Q: Which surface does this nanobody cover on its target, a STAS/SEC14 domain-containing protein from an unclassified Synechococcus?

The target is: MTVTSSHGFTLESVDVAHGSVITVFARGRLSHQDYQEFIPQLEAAIAEQTGDRLRLVFDARELVGWEPQAAVDDLRLGLRHGRHVERVALITEARWLTLLSSVVGLLMPGELRHFEDRASADAWIRA

The starting nanobody is: QVQLQESGGGLVQPGGSLRLSCAASGTTLEFHALGWYRQAPGKERELVASIWPDGATDYAESVEGRFTISRDNVKNTLYLQMNSLKPEDTAMYYCRDGFTRSWGQGTQVTVSS

Predicted structure:
């Protein structure tokens, strides 16, 4: 049985015809341990992909906050070992938008767009 | 825990049809991104079709127009309707639940003249 915890990351991974899609859900107050547990899951999902092109949906609508700065370093490390990311759809509250856009923009050279709902983000990610 | 069980494969002549089913237990498929994949001998696994939480679908170019992915939330089952089958569709077909990251064990589809 898969149980979604009150804080941390979960991910969803299924492909589209022209690339792989990973959806990351972030919720609660994220700890350093949440990042340490997430990185191997992300790397396993990337390893299952059938192509070189990666598209990400980052759904942070249930995000409350972070423990200190180490979390950003750990996420950057995990994504550095990943694949070329061509699109990132960011779903978040306005209060997190500037921070998350800056972090994603630093870590990933692909196109970044912000969305207020999952359906709009998914449609753009599939296009 | 989570189980995906494929069924409906078999031997069929070119031009024939099959419907694959993937029954899920231990999870609810509604609102998950789901997919059918296939792997022919000596080849890498490839996406056949995916269905997304909003109901949108995506198809590999080689099957578009011939295959239809669908989901029945009451039966908690994913389907793949395969029409106009060709020998190159011969493969083991796998059900994928993207949220639980689960795979079924596969069902063989063989298309031969």
């Amino acid at each position: 049985m898969t149980v979604t915890s009150s804080h941390g990351f979960t991910l969803e991974s299924v492909d589209v015809a022209h690339g792989s899609v990973i959806t990351v859900f972030a919720r609660g107050r994220l700890s350093h341990q949440d990042y340490q547990e997430f990185i191997p899951q992300l790397e396993a999902a990337i390893a299952e992909q059938t192509g070189d092109r990666l598209r990400l949906v980052f759904d942070a609508r249930e995000l409350v906050g972070w423990e200190p700065q180490a979390a950003v370093d750990d996420l950057r490390l995990g994504l550095r070992h990943g694949r070329h990311v061509e699109r990132v759809a960011l779903i978040t509250e306005a209060r997190w938008l500037t921070l998350l856009s800056s972090v994603v923009g630093l870590l990933m050279p692909g196109e970044l767009r912000h969305f207020e709902d999952r359906a709009s983000a998914d449609a753009w990610i599939r296009a | 825990q989570v189980q995906l069980q494929e069924s409906g494969g078999g031997l069929v002549q070119p031009g024939g049809s099959l419907r694959l089913s993937c029954a899920a237990s231990g999870t609810t498929l509604e609102f998950h991104a789901l997919g059918w994949y296939r792997q022919a001998p000596g080849k890498e696994r490839e996406l056949v079709a995916s269905i997304w939480p909003d109901g949108a679908t995506d198809y590999a170019e080689s099957v578009e127009g011939r295959f239809t992915i669908s989901r029945d939330n009451v039966k908690n089952t994913l389907y793949l309707q395969m029409n106009s089958l060709k020998p190159e569709d011969t493969a083991m077909y796998y059900c994928r639940d993207g949220f639980t990251r689960s795979w079924g064990q596969g069902t063989q589809v063989t298309v031969s003249s």

A: It covers the target strand from Leu11 to Val16 and the helix carrying Arg126. The binder's CDR3 and framework lie along the strand, while CDR2 reaches toward the helix. Numbering is sequential along each chain, not an antibody scheme. All structures and effects here are computed, and none is confirmed by experiment. Each candidate is compared with its parent, the best design so far.

Q: How should F31M rank against the parent in binding?

A: Far below it, by prediction, with no reliable pose. The binder's CDR1 residue Phe31 only grazes target Glu12, so contacts don't explain the drop. The ring may support the loop's shape.

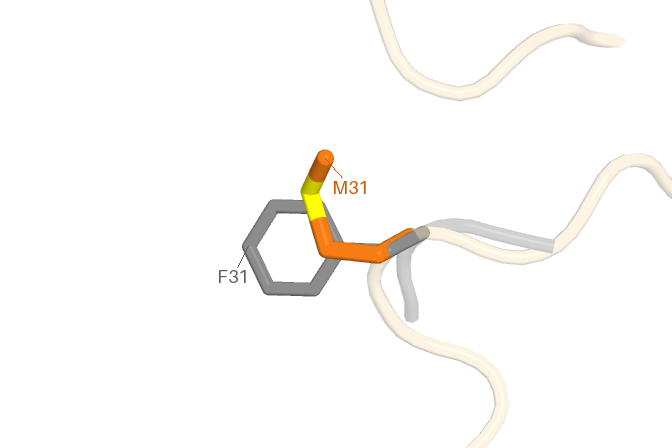
F31M has no target residue close enough to draw; close-ups show old side chains gray, new ones orange and target residues blue. Here and below, any dashes link polar atoms that lie close in one sampled model; only those that persist from model to model count as bonds in the text.

Q: What consequence does A56F have for binding?

A: Predicted binding becomes much weaker, and the placement is uncertain. Ala56 in CDR2 sits just within reach of target Arg126, where a rigid ring may not fit.

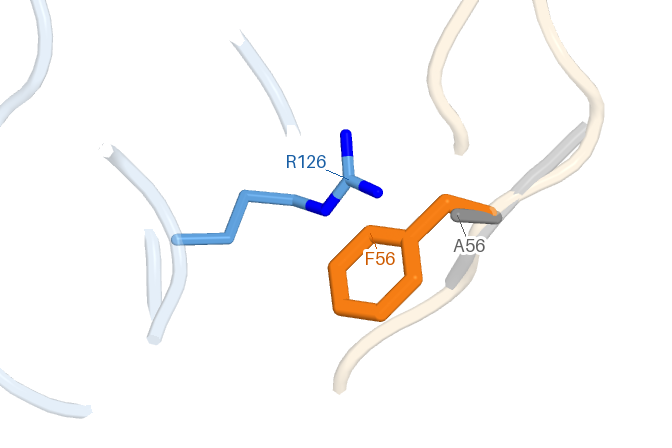
A56F is overlaid on the parent near target Arg126.

Q: Would D54S hurt the binder's grip?

A: No, it is predicted to improve it, and becomes the parent. CDR2's Asp54 forms a salt bridge with target Arg126, whereas serine rests against target Ala119. Binder Arg101 also leaves target Leu11. Giving up a salt bridge may pay because the same helix carries Asp122, an unfriendly neighbor for another acid.

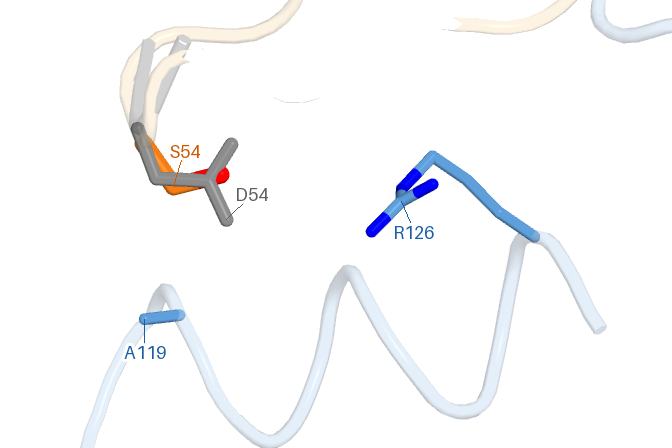
D54S appears with target Ala119 and Arg126.

Q: Does G98D qualify as an improvement?

A: It doesn't; predicted binding falls sharply, leaving no dependable pose. Gly98 in CDR3 hydrogen-bonds to target Ser13, backbone to backbone. Aspartate may crowd that close pairing, and it brings negative charge toward an acidic strand.

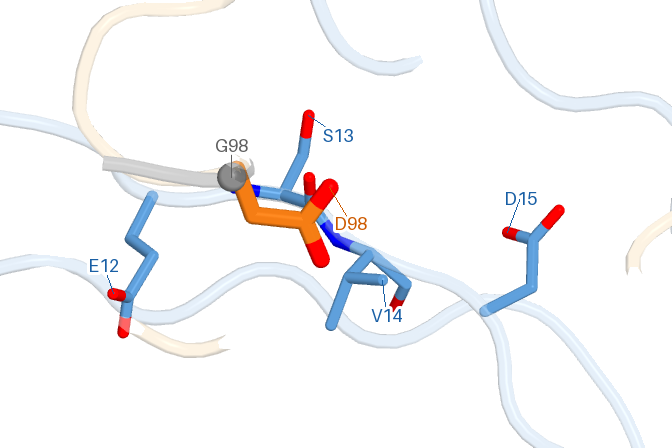
G98D is overlaid on the parent beside target Glu12 through Asp15.

Q: Before W52F/P53S/F99V goes on an order sheet, does it hurt binding?

A: No, it helps in the prediction, and all three replacements carry forward. Phe52 keeps tryptophan's contacts with target Val14, Val16, Val21 and Arg126, adding Asp122 and Ile125. Pro53 hardly reaches the helix, but serine hydrogen-bonds to target Glu12 and Arg118. In CDR3, Val99 largely gives up phenylalanine's packing on target Glu12 and Phe25.

Binder Ser54 also gains a hydrogen bond to target Asp122, while binder Tyr37 loses some strand contact. CDR2 seems better seated, but no single replacement can take the credit.

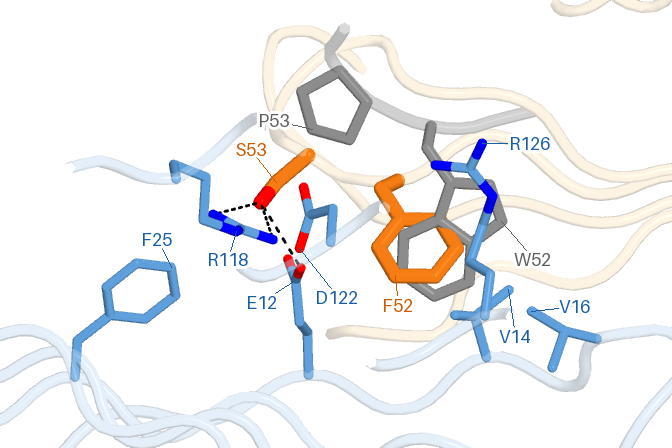
W52F and P53S appear with target residues including Glu12, Val14, Arg118 and Asp122.

Q: Where does S50V rank?

A: Far below the parent in predicted binding, without a credible pose. The binder's Ser50 hydrogen-bonds to the backbone of target Asp15. Valine has no hydroxyl, so it probably leaves that backbone group without a partner.

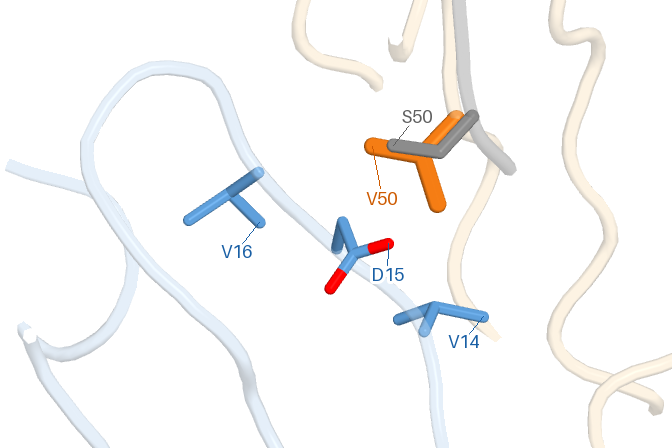
S50V appears with target Val14, Asp15 and Val16.

Q: What does F52L do to binding?

A: Predicted binding is about unchanged, so Phe52 stays. Leucine keeps target Asp122 and Arg126 but loses the three valines and Ile125. The contacts don't explain that tolerance, though the result suggests a ring is optional here.

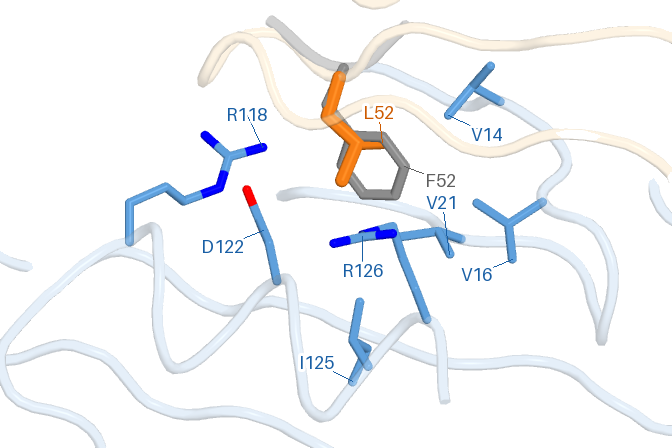
F52L appears with target residues including Val14, Val16, Asp122 and Arg126.

Q: Would A56W loosen the grip?

A: Yes, it is expected to weaken binding. Where alanine only skims the helix, tryptophan packs on target Asp122, Ala123 and Arg126 and hydrogen-bonds to the Ala119 backbone. But binder Asp58 stops packing on Arg126, so the bulk may disturb a more useful contact.

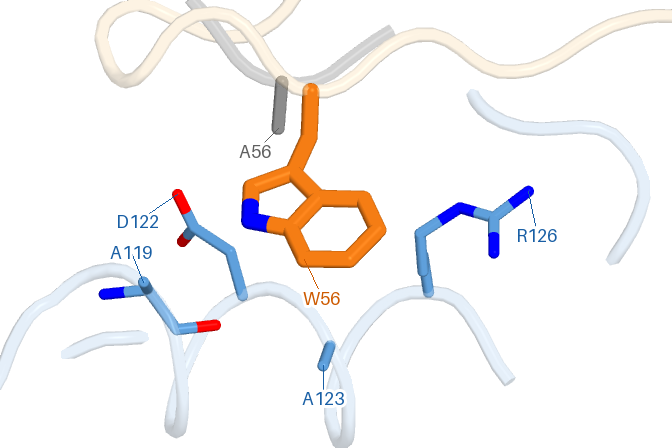
A56W appears with target Ala119, Asp122, Ala123 and Arg126.

Q: On a budget for improvements only, does T57E qualify?

A: It doesn't; predicted binding is roughly flat, and Thr57 stays. This CDR2 threonine lightly touches target Arg126. Glutamate hydrogen-bonds to that arginine through its own backbone, so the new charge appears to go unused.

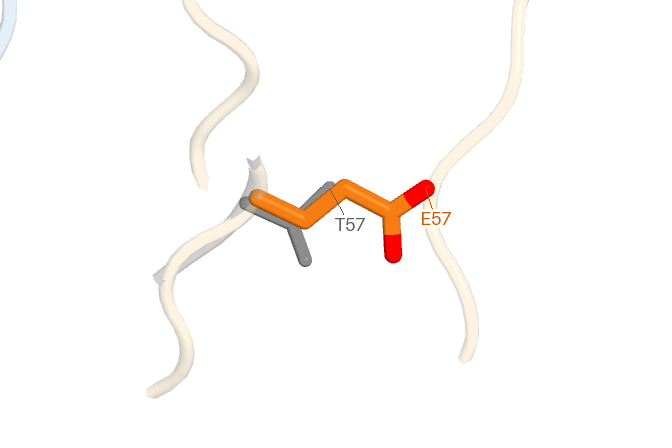
T57E is shown with no target residue near enough to draw.

Q: Does binding suffer with F31I/S54K/A56V?

A: No, the set is predicted to be essentially neutral and is left behind. Ile31 brushes target Glu12, as phenylalanine does. Lys54 packs on target Arg118 and Ala119 but lacks serine's hydrogen bond to Asp122, while Val56 packs more fully than alanine on Asp122 and Arg126. Binder Ser53 also loses its bond to target Glu12. Gains and losses may cancel.

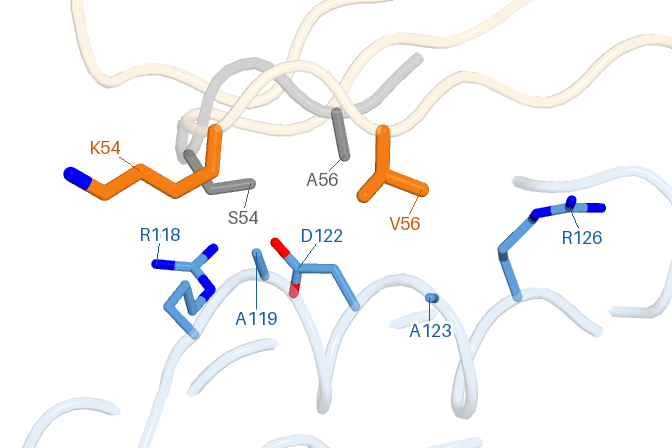
A56V and S54K appear with target Arg118, Ala119, Asp122, Ala123 and Arg126.

Q: How does D58W rank against the parent?

A: Far below it, as modelled. CDR2's Asp58 packs on target Val16, hydrogen-bonds to the Ala17 backbone and forms a salt bridge with Arg126, linking strand and helix. Tryptophan cannot supply that charge, and the binder adopts a different pose, with Trp58 against target Leu75 and Leu79.

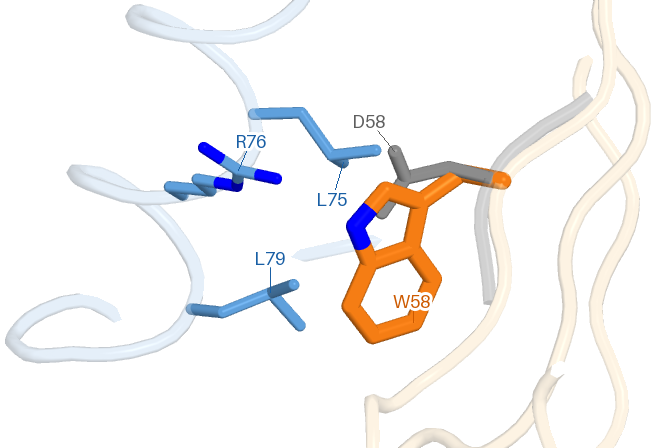
D58W appears with the parent overlaid, beside target Leu75, Arg76 and Leu79.

Q: What follows from S53P?

A: Much weaker predicted binding, with no trustworthy pose. Proline cannot make serine's hydrogen bonds to target Glu12 and Arg118, and it restricts the backbone. The starting design accommodates Pro53, so the remodelled loop seems to have come to depend on serine.

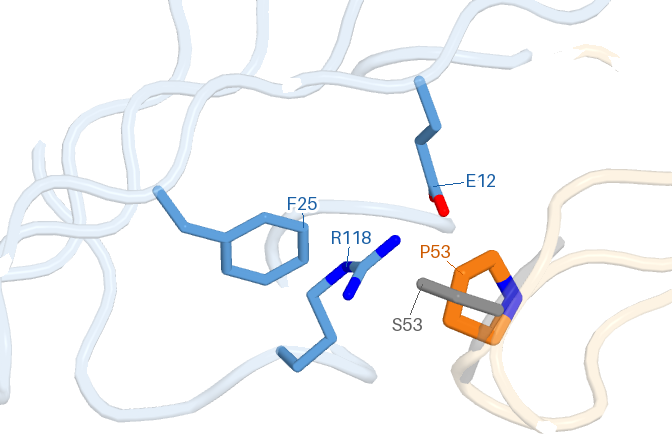
S53P is overlaid on the parent near target Glu12, Phe25 and Arg118.

Q: Would G98Y hurt the grip?

A: Yes, it is predicted to weaken it. Glycine's backbone bond to target Ser13 gives way to tyrosine packing on Val14 and Asp15. Binder Ala33 and Tyr37 lose their packing on those same residues, suggesting that the ring displaces its neighbors.

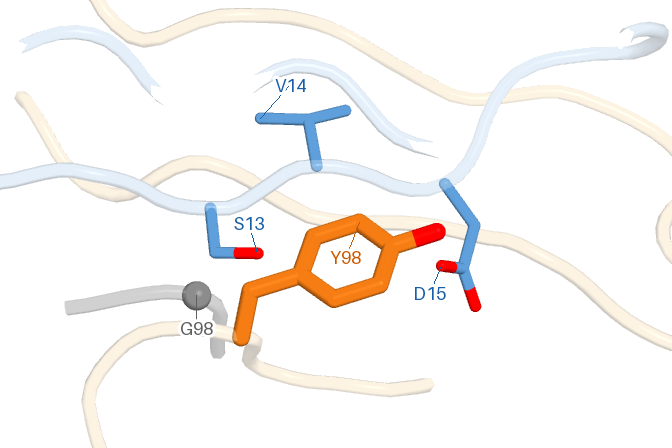
G98Y appears with target Ser13, Val14 and Asp15.

Q: Does A56I/T57V/G98A qualify as a gain?

A: It doesn't; computed binding drops steeply, and the pose is unresolved. Two replacements alter light contacts near target Arg126, and the third adds a methyl group where the binder pairs with target Ser13. The other results at position 98 make alanine a suspect, but its effect isn't isolated.

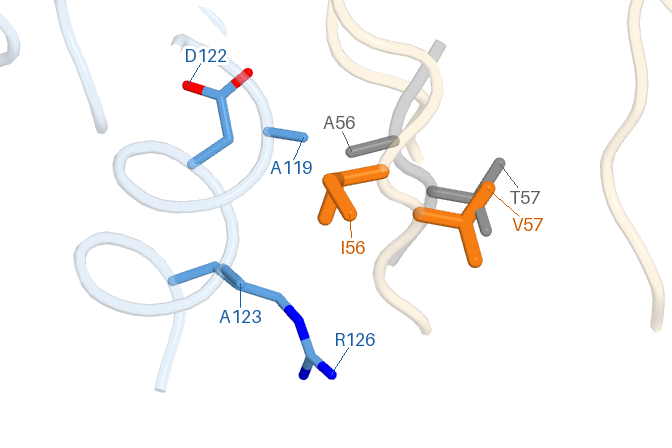
A56I and T57V appear with target Ala119, Asp122, Ala123 and Arg126.

Q: Before anyone orders D58Q, does it hurt binding?

A: Yes, predicted binding suffers badly, with no convincing pose. Glutamine can hydrogen-bond, but it is longer than aspartate and cannot form the salt bridge with target Arg126. Polarity alone seems insufficient here.

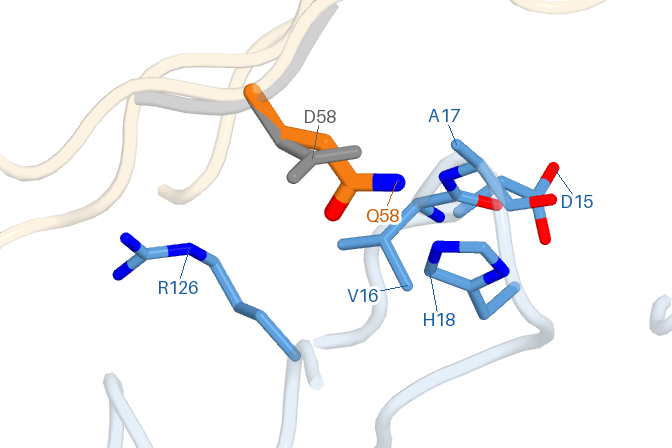
D58Q is overlaid on the parent near target Val16, Ala17 and Arg126.

Q: Where should A56V alone rank?

A: Above the parent in predicted binding, and it carries forward. Valine turns alanine's glancing contact into packing on target Ala119, Asp122 and Arg126, and binder Ser54 regains Ala119. A small branched side chain seems to fill space that the rings overfill. Its benefit may have been masked by its companions in F31I/S54K/A56V.

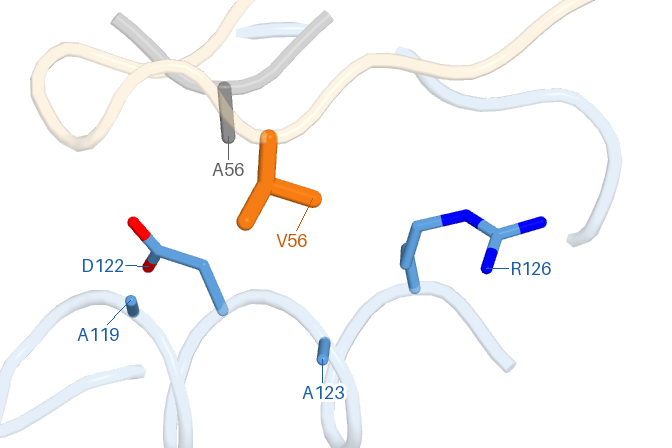
A56V appears with target Ala119, Asp122, Ala123 and Arg126.

Q: What consequence does S54D have?

A: Binding is expected to become much weaker. Serine hydrogen-bonds to target Asp122, whereas aspartate puts a like charge beside it. Binder Phe52 and Val56 also lose helix contacts, consistent with repulsion pushing CDR2 away.

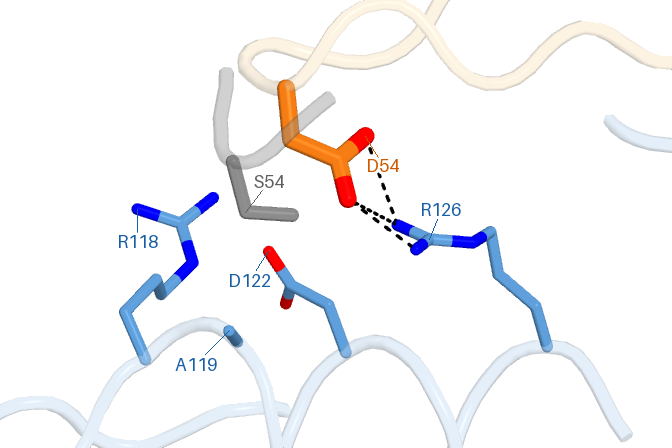
S54D appears with target Arg118, Ala119, Asp122 and Arg126.

Q: Would G98L weaken the grip?

A: Yes, greatly, according to the prediction. Leucine packs on target Val14, but glycine's bond to Ser13 disappears. So do binder Ala33's backbone bond to target Glu12 and binder Tyr37's packing on Asp15. A side chain here apparently wedges the binder off the strand.

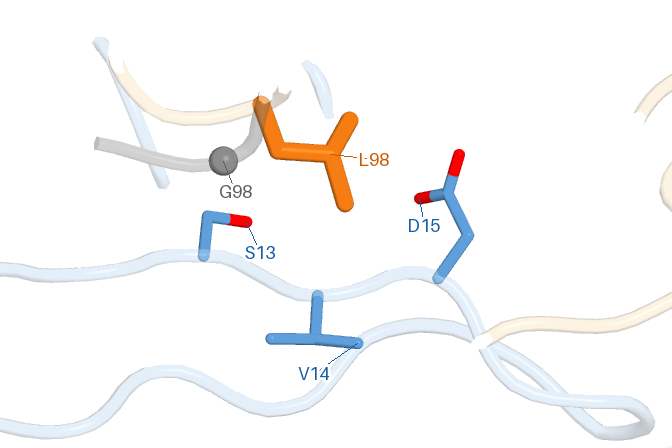
G98L appears with target Ser13, Val14 and Asp15.

Q: Does H32N/A33D/D58F qualify as an improvement?

A: It doesn't; predicted binding falls far, and no pose is reliable. In CDR1, His32 barely reaches target Glu12, while Ala33 packs on Glu12 and Val14, a likely poor setting for an acid. Phe58 removes the charge that pairs with target Arg126. The blame cannot be divided among them.

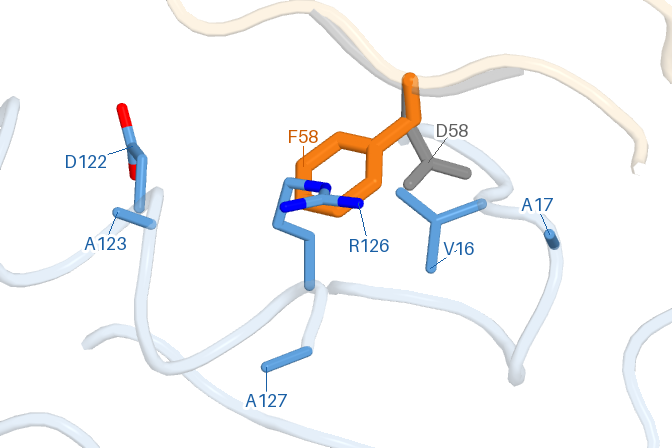
D58F is overlaid on the parent near target Val16, Ala17 and Arg126.

Q: Which design comes out best overall?

A: The one carrying W52F/P53S/D54S/A56V/F99V. It is predicted to bind far better than the start, with a confidently modelled interface.

Its sequence is: QVQLQESGGGLVQPGGSLRLSCAASGTTLEFHALGWYRQAPGKERELVASIFSSGVTDYAESVEGRFTISRDNVKNTLYLQMNSLKPEDTAMYYCRDGVTRSWGQGTQVTVSS

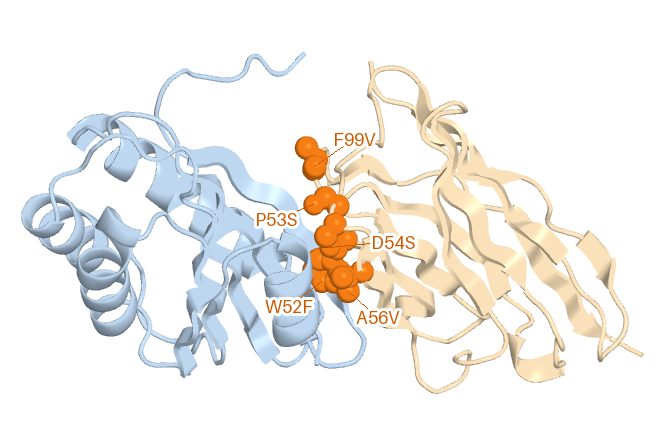
The final complex shows the target pale blue, the binder pale orange and the changed side chains as orange spheres.

Q: What does this target want from a binder?

A: Along the strand, the predictions favor a close approach with backbone hydrogen bonds. Binder Gly98 pairs with target Ser13, Ala33 with Glu12, and the Ser50 hydroxyl with Asp15. Binder Tyr37, Leu47 and Arg96 add strand contacts, though they go untested.

Toward the helix, they favor a compact CDR2: phenylalanine or leucine at 52, serines at 53 and 54 for target Arg118 and Asp122, valine at 56, and aspartate at 58 for target Arg126.

They disfavor an acid at 54, rings at 56, proline at 53 in the remodelled loop, methionine at 31, and every tested departure from Ser50, Asp58 or Gly98. Extra contacts appear to help only when the existing ones survive.